# Side-chain replacements in an antibody Fv against CsbD

The target was general stress protein CsbD: MENNKLTLHAPWEEVKEKIKERVIGLTDEDLAYEEGHEDALLDRLARKMNRSTEEVKQFIESISFNKDIAS

The starting Fv, numbered sequentially along each chain, was: VH: QVQLQQSGPRLVRPSQTLSLTCAISGDSVTNSDVRWSWIRQSPSRGLEWLGRTHYSSKWLNDYAVSVKSRITVNPDTSRNQFTLQLNSVTPEDTALYYCARVRFDKDNIMAQHIDYWGQGTLVTVSS VL: QSALTQPASVSGSPGQSITISCTGTSSDSSKNMIVNWYQQHPDKAPKVLLYENSKRASGVSSRFSGSKSGNTASLTISGLQAEDQADYHCSSVDFSLGLVFGGGTKLTVL

In silico complex, binder last:
Amino acid sequence: MENNKLTLHAPWEEVKEKIKERVIGLTDEDLAYEEGHEDALLDRLARKMNRSTEEVKQFIESISFNKDIAS
Amino acid sequence: QVQLQQSGPRLVRPSQTLSLTCAISGDSVTNSDVRWSWIRQSPSRGLEWLGRTHYSSKWLNDYAVSVKSRITVNPDTSRNQFTLQLNSVTPEDTALYYCARVRFDKDNIMAQHIDYWGQGTLVTVSS
Amino acid sequence: QSALTQPASVSGSPGQSITISCTGTSSDSSKNMIVNWYQQHPDKAPKVLLYENSKRASGVSSRFSGSKSGNTASLTISGLQAEDQADYHCSSVDFSLGLVFGGGTKLTVL
């Protein structure tokens, strides 16, 4: 049944702050997260951002790995 | 009635810093329900979002990738304004610059729009 | 243009209806765009006409309407008038790029 595990490349508190910079309108409550409960976080954010849970997951993992891409 | 009033120099030399100010009346720069952005417009690139500052329990910023290494947007709560600094300008930075207020839907935060624009400042980067 | 595409120009005669398209072309905007429309007269700042695809801003005539189907949003102006001659910009939020704009459409009223 699945939840896709979040694969983070930085501590969640650091990732959370980058998400708040990138996506306006998110609060600390919106970004509440416990390991093992990724589905709840992803479902909440997907609803608030009107995106699929897979799109949100990919966004979070991208933020955790490479938060800056200059062009 | 929200009004955004821009000020700043209209001519900047290459390699210098472009600095603009947007004074806000009818709202507070600390209003956490909105975001404060800079946008520019040129014939070759059209409208181009540059970056924003916003208050959400603390000050947060986000910048377009194309200018991220050179841009700073700062609030000034005592004067109820926010500023743009763009370092190391070239003639490619010649554009009409706008400040803007961005509103979002709390139930769909990716639904965002600009409800107020400043009057615009044409900045020429030339020797 | 990487996220939103508009035609460069559209023309119409007074009294007619015209439609301006805005097509999402990035991986996010082709699936998820929520489009806003701004009107810009010469030498003026843009102003919002429509937001969230079809909601009219305060004071905007019901002659302006919007819709979205798939990856294409449309601004329709009915009962075209001379003062409608302006540039029209679509805009959305792209998950990767932030706030994005189409290239703009110049409407000429003949």

All structures and binding outcomes here were predicted by computation, not measured.

## CDR-H2, CDR-H3 and CDR-L1

The first trial made the heavy-chain replacement Lys58Glu in CDR-H2, where the lysine formed a salt bridge with target Glu17. The variant was predicted to bind more weakly, and the starting design remained the running best. The complex could not be modelled reliably, but the likely cause was that an attraction between opposite charges had given way to repulsion between carboxylates.

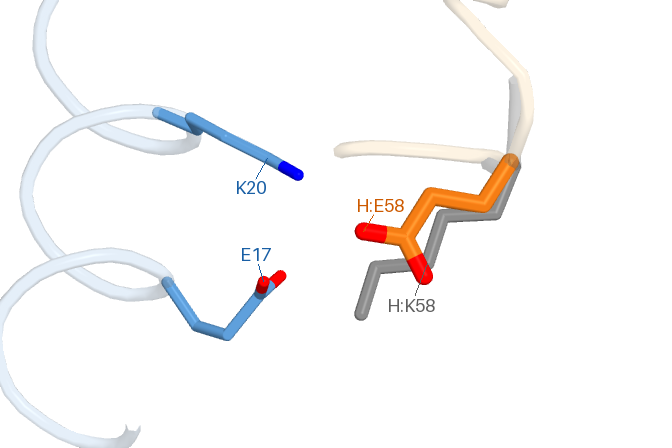
Heavy-chain Lys58Glu overlaid on the earlier pose, with the old side chain in gray, the new one in orange, and target Glu17 and Lys20 in blue. Throughout, dashed lines are the polar contacts of just the one model drawn; a bond that most other predictions lack is treated as absent in the text.

The second trial combined heavy-chain Lys58Gly/Asp107Ser with light-chain Asn32Ser. Lys58 paired with target Glu17, Asp107 in CDR-H3 grazed target Arg47 and Lys48, and Asn32 in CDR-L1 lay against target Arg51 and hydrogen-bonded to target Glu55. Predicted binding was greatly reduced, and all three replacements were dropped. No dependable pose emerged. Lost polar interactions were a plausible cause, though this trial could not divide the effect among the replacements.

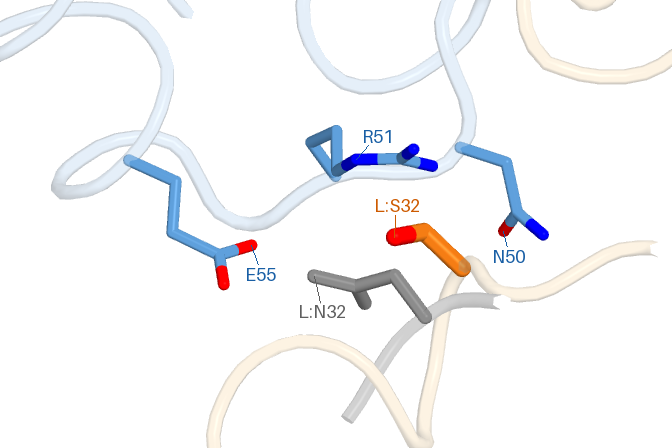
Light-chain Asn32Ser overlaid on the earlier pose, with target Asn50, Arg51 and Glu55.

Next came heavy-chain Ile109Val in CDR-H3. The isoleucine nestled among target Val23, Gly25, Leu26, Lys48 and Met49, and its backbone hydrogen-bonded to that of target Lys48. Predicted affinity increased, making this variant the running best. Valine kept all these interactions except the contact with target Val23, so no added contact explained the gain. Being similarly branched but one carbon smaller, it may have fitted with less strain.

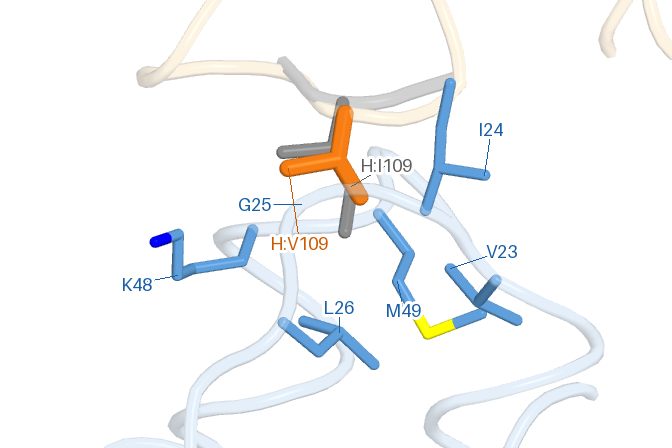
Heavy-chain Ile109Val among target Val23 to Leu26, Lys48 and Met49.

Light-chain Asn32Gly removed the side chain that met target Arg51 and Glu55. The replacement was predicted to be damaging and was not kept. Glycine only brushed target Asn50 and Arg51, the hydrogen bond to target Glu55 disappeared, and light-chain Asp28 lost its salt bridge with target Arg51. Glycine allows the backbone more freedom, which may have loosened this stretch of CDR-L1.

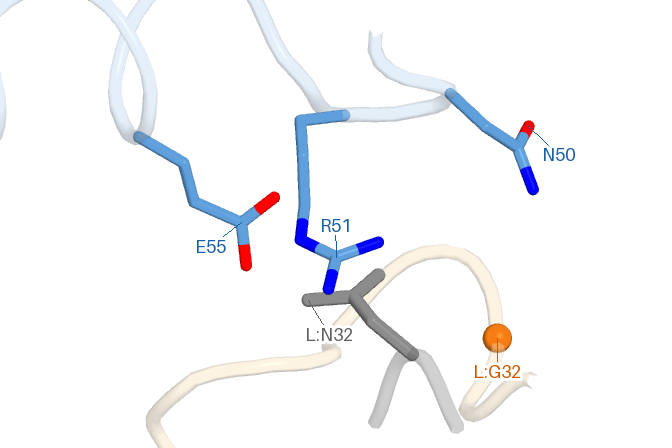
Light-chain Asn32Gly beside target Asn50, Arg51 and Glu55.

Heavy-chain Asp107Tyr put an aromatic ring where aspartate had made glancing contact with target Arg47 and Lys48. Predicted affinity decreased sharply, and the running best stood. Without a trustworthy pose, the new contacts were unknown. Aspartate may have complemented the nearby positive charges or supported the shape of CDR-H3; either role would also fit the second trial, which included serine here.

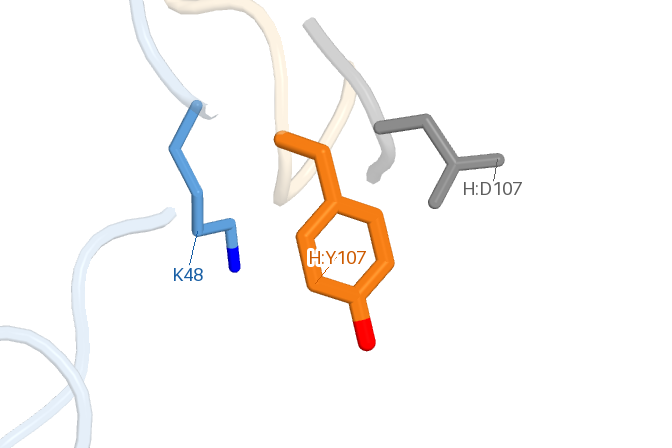
Heavy-chain Asp107Tyr overlaid on the earlier pose, near target Lys48.

## Around target Ile24 and light-chain CDR-L3

Heavy-chain Arg35Asp reversed the charge of a CDR-H1 residue that rested against target Ile24. This variant was predicted to bind more tightly and became the running best. Aspartate still touched target Ile24, heavy-chain His54 joined it there, and heavy-chain Val109 reached target Val23, although light-chain Asn32 lost its contacts with target Arg51 and Glu55. A carboxylate is no natural partner for isoleucine, so the benefit probably came from removing the bulky, positive arginine and letting the target loop settle against the heavy chain.

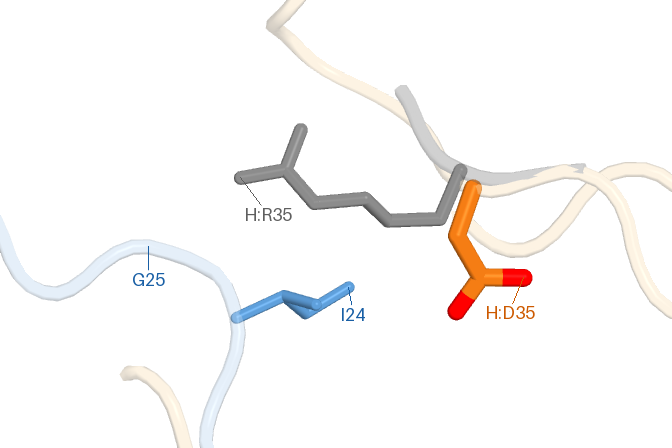
Heavy-chain Arg35Asp beside target Ile24 and Gly25.

In CDR-H3, heavy-chain Phe104Leu replaced a ring that covered target Ile24 and Gly25. Predicted binding was reduced, so phenylalanine stayed. Leucine reached only target Ile24, from which heavy-chain Asp35 and Gln112 drew away. Heavy-chain Leu60 gained contact with target Ile24 while losing target Glu21, and the backbone of heavy-chain Lys106 hydrogen-bonded to target Lys48. These gains apparently could not make up for the broad, flat ring, a shape well suited to the exposed backbone of a glycine.

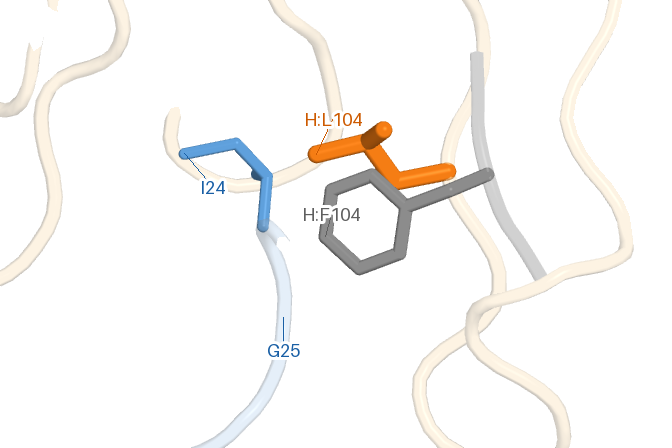
Heavy-chain Phe104Leu with target Ile24 and Gly25.

The next trial joined heavy-chain Asp35Ile to light-chain Phe95Leu/Leu97Tyr in CDR-L3. Asp35 touched target Ile24; Phe95 contacted target Met49, Arg51, Glu55 and Phe59 and hydrogen-bonded through its backbone to target Arg22; Leu97 had no lasting partner on the target. The combination was predicted to be advantageous, and all three replacements entered the running best.

Heavy-chain Ile35 still met target Ile24. Light-chain Leu95 kept the hydrogen bond and the contacts with target Met49 and Phe59, while light-chain Tyr97 made no persistent contact. The backbones of light-chain Asn32 and Val93 gained hydrogen bonds to target Asn50 and Arg51, respectively. Heavy-chain Leu60 shifted from target Lys20 and Glu21 to target Ile24, which heavy-chain Gln112 no longer touched. Better matching of nonpolar surfaces was a reasonable explanation, but no single replacement could be credited.

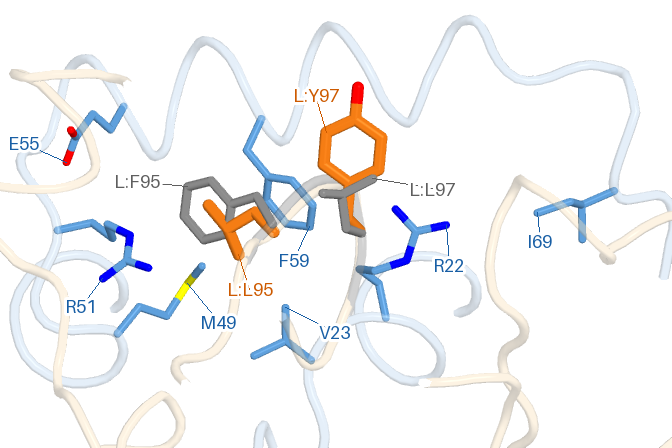
Light-chain Phe95Leu/Leu97Tyr with target residues including Arg22, Met49, Arg51, Glu55 and Phe59.

## CDR-L1 facing target Asn50, Arg51 and Glu55

Light-chain Asp28Glu lengthened an acidic side chain that by now only skimmed target Glu55. Predicted binding was essentially unchanged, and the running best was retained. Glutamate found no stable partner on the target, suggesting that extra reach offered little here.

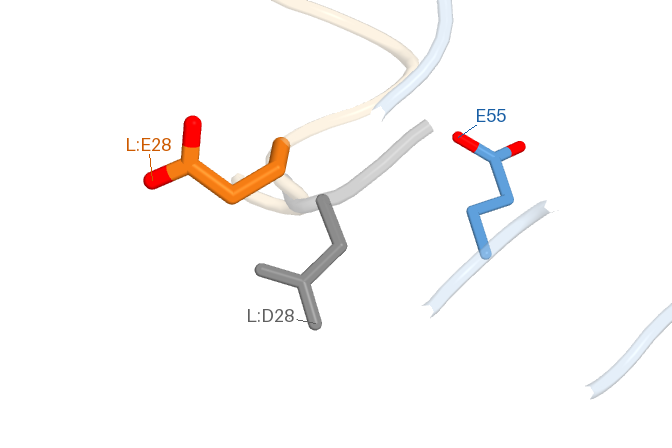
Light-chain Asp28Glu and target Glu55.

Light-chain Ser29Asp added a charge at the neighbouring position, where serine also lay just within reach of target Glu55. The replacement was predicted to be tolerated, with no clear gain, and was not carried forward. Aspartate formed a salt bridge with target Arg51 but also pressed against the negatively charged target Glu55. The attraction and repulsion may have roughly cancelled.

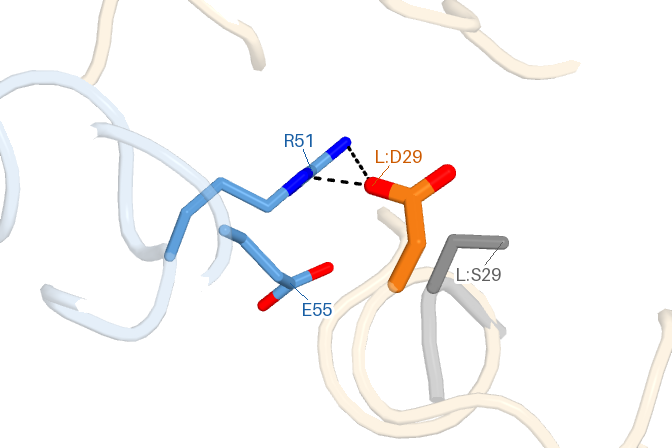
Light-chain Ser29Asp with target Arg51 and Glu55.

Light-chain Asp28Gly removed the side chain that skimmed target Glu55. Predicted affinity stayed about level, and aspartate was kept. Glycine had no regular contact with the target. Nearby, light-chain Ser30 gained a contact with target Arg51 and a hydrogen bond to target Glu55, while light-chain Asn32 lost its backbone hydrogen bond to target Asn50. The loop seemed to exchange interactions of similar worth.

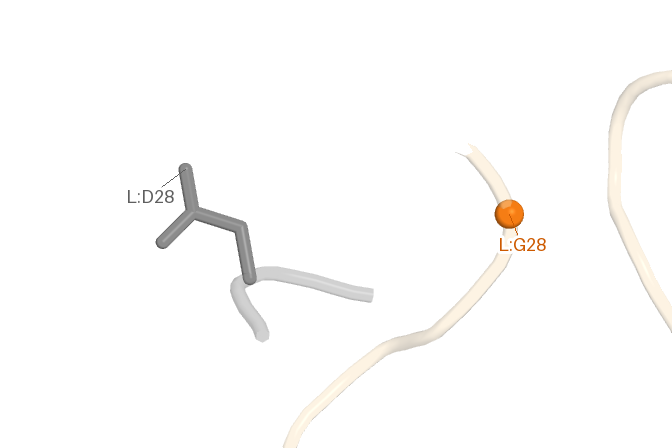
Light-chain Asp28Gly, with the earlier binder overlaid on the new pose and no target residue near enough to draw.

Light-chain Ile34Tyr introduced a larger, aromatic residue where isoleucine lightly touched target Asn50. The variant was predicted to bind about as tightly as the running best and did not displace it. Tyrosine's contact with target Asn50 was just as marginal, so the added bulk probably buried little new surface.

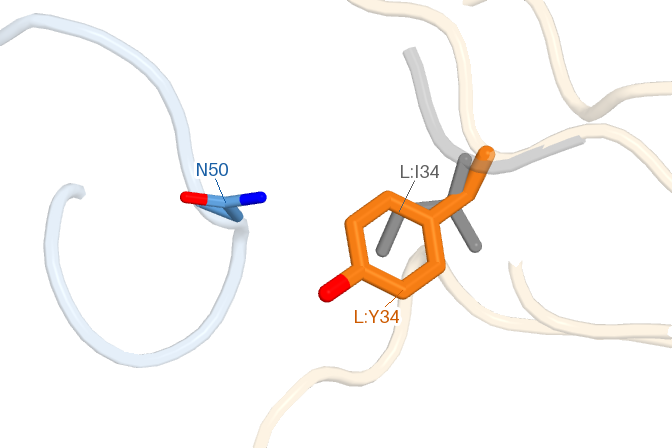
Light-chain Ile34Tyr near target Asn50.

Light-chain Ser29Asn placed a neutral amide where serine grazed target Glu55. Predicted binding was much the same, and serine remained. Asparagine made no sustained contact with the target, consistent with a peripheral position that contributed little overall.

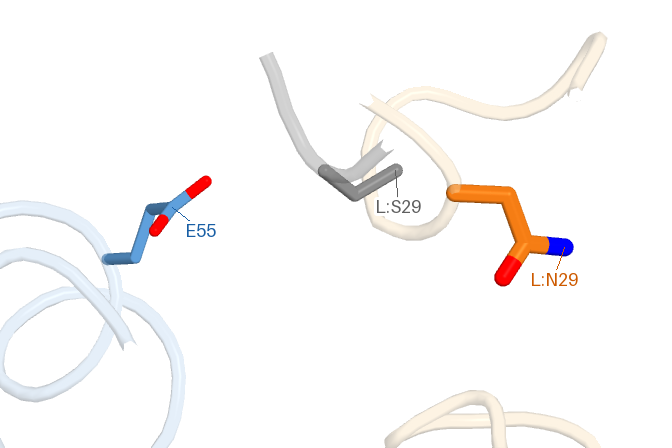
Light-chain Ser29Asn and target Glu55.

## The heavy chain at the target's Val23–Leu26 loop

Heavy-chain Val109Gly removed the side chain lodged among target Val23, Gly25, Lys48 and Met49, at the residue whose backbone bonded to target Lys48. Predicted affinity decreased, and valine was retained. Glycine made only faint contact with target Ile24 and Lys48, and the hydrogen bond was gone. Heavy-chain Leu60, Phe104 and Met110 also lost contact with target Ile24, Gly25 and Arg51, respectively, although heavy-chain Asp62 reached target Glu21 and light-chain Asn32 bonded to the backbone of target Asn50. A branched side chain probably both filled this space and held CDR-H3 in position.

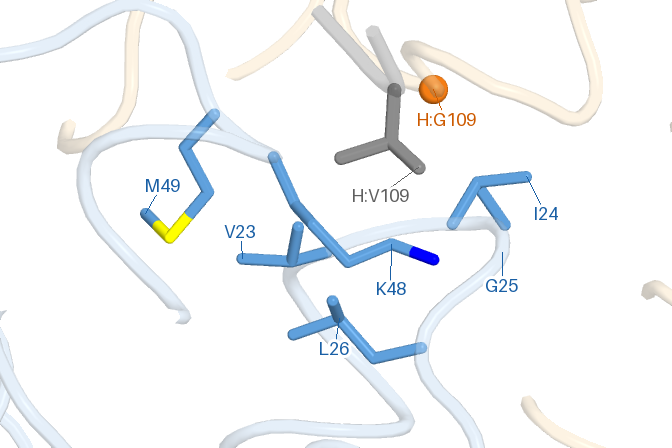
Heavy-chain Val109Gly among target Val23 to Leu26, Lys48 and Met49.

Heavy-chain Ile35Met exchanged the branched residue against target Ile24 for a longer, more flexible one. The replacement was predicted to be roughly neutral, leaving the running best in place. Methionine preserved the contact, suggesting that this site accepted nonpolar side chains of different shapes.

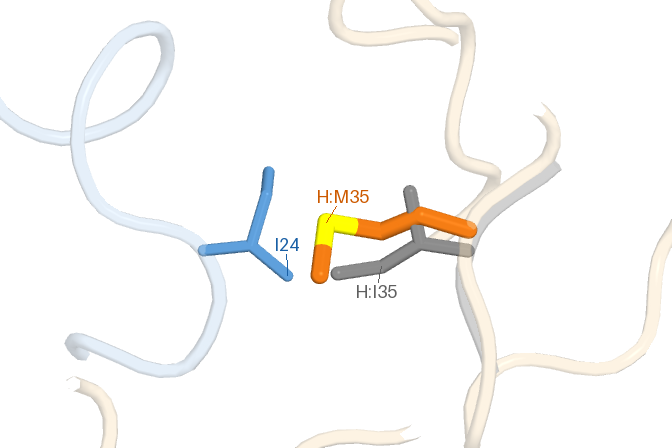
Heavy-chain Ile35Met against target Ile24.

## The interface as a whole

The best design overall carried heavy-chain Arg35Ile/Ile109Val and light-chain Phe95Leu/Leu97Tyr. It was predicted to bind far more tightly than the starting design, and its interface was modelled with confidence.

Its sequence was: VH: QVQLQQSGPRLVRPSQTLSLTCAISGDSVTNSDVIWSWIRQSPSRGLEWLGRTHYSSKWLNDYAVSVKSRITVNPDTSRNQFTLQLNSVTPEDTALYYCARVRFDKDNVMAQHIDYWGQGTLVTVSS VL: QSALTQPASVSGSPGQSITISCTGTSSDSSKNMIVNWYQQHPDKAPKVLLYENSKRASGVSSRFSGSKSGNTASLTISGLQAEDQADYHCSSVDLSYGLVFGGGTKLTVL

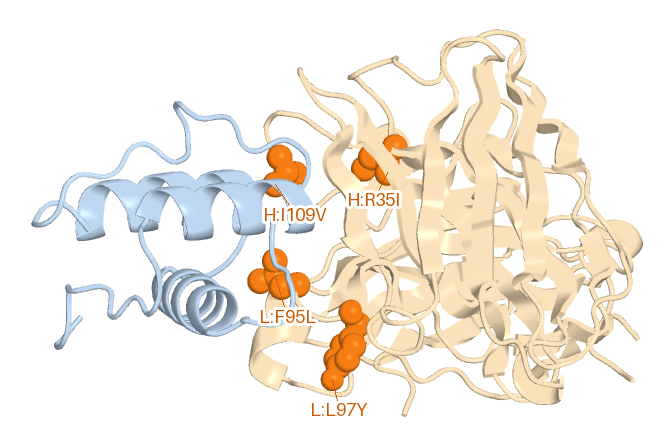
The final complex, with the target in pale blue, the binder in pale orange, and side chains that differ from the start as orange spheres.

The predictions favored a largely nonpolar surface against the target's Val23–Gly25 loop and Met49. On the heavy chain, this meant valine over isoleucine or glycine at 109, phenylalanine over leucine at 104, and isoleucine or methionine at 35. Light-chain Leu95 covered target Met49 and Phe59, though it was tested only in combination. Heavy-chain Arg52, His54 and Leu60 also surrounded target Ile24, heavy-chain Met110 met target Met49 and Arg51, and heavy-chain Asp62 paired with target Arg22, but none of these was varied.

Around that core, the predictions favored keeping heavy-chain Lys58 opposite target Glu17, heavy-chain Asp107 near target Arg47 and Lys48, and asparagine at light-chain 32. Light-chain positions 28, 29 and 34 accepted the replacements tried without benefit. The choices to avoid, by these predictions, were arginine at heavy-chain 35, a reversed charge at heavy-chain 58, tyrosine at heavy-chain 107, and glycine at heavy-chain 109 or light-chain 32.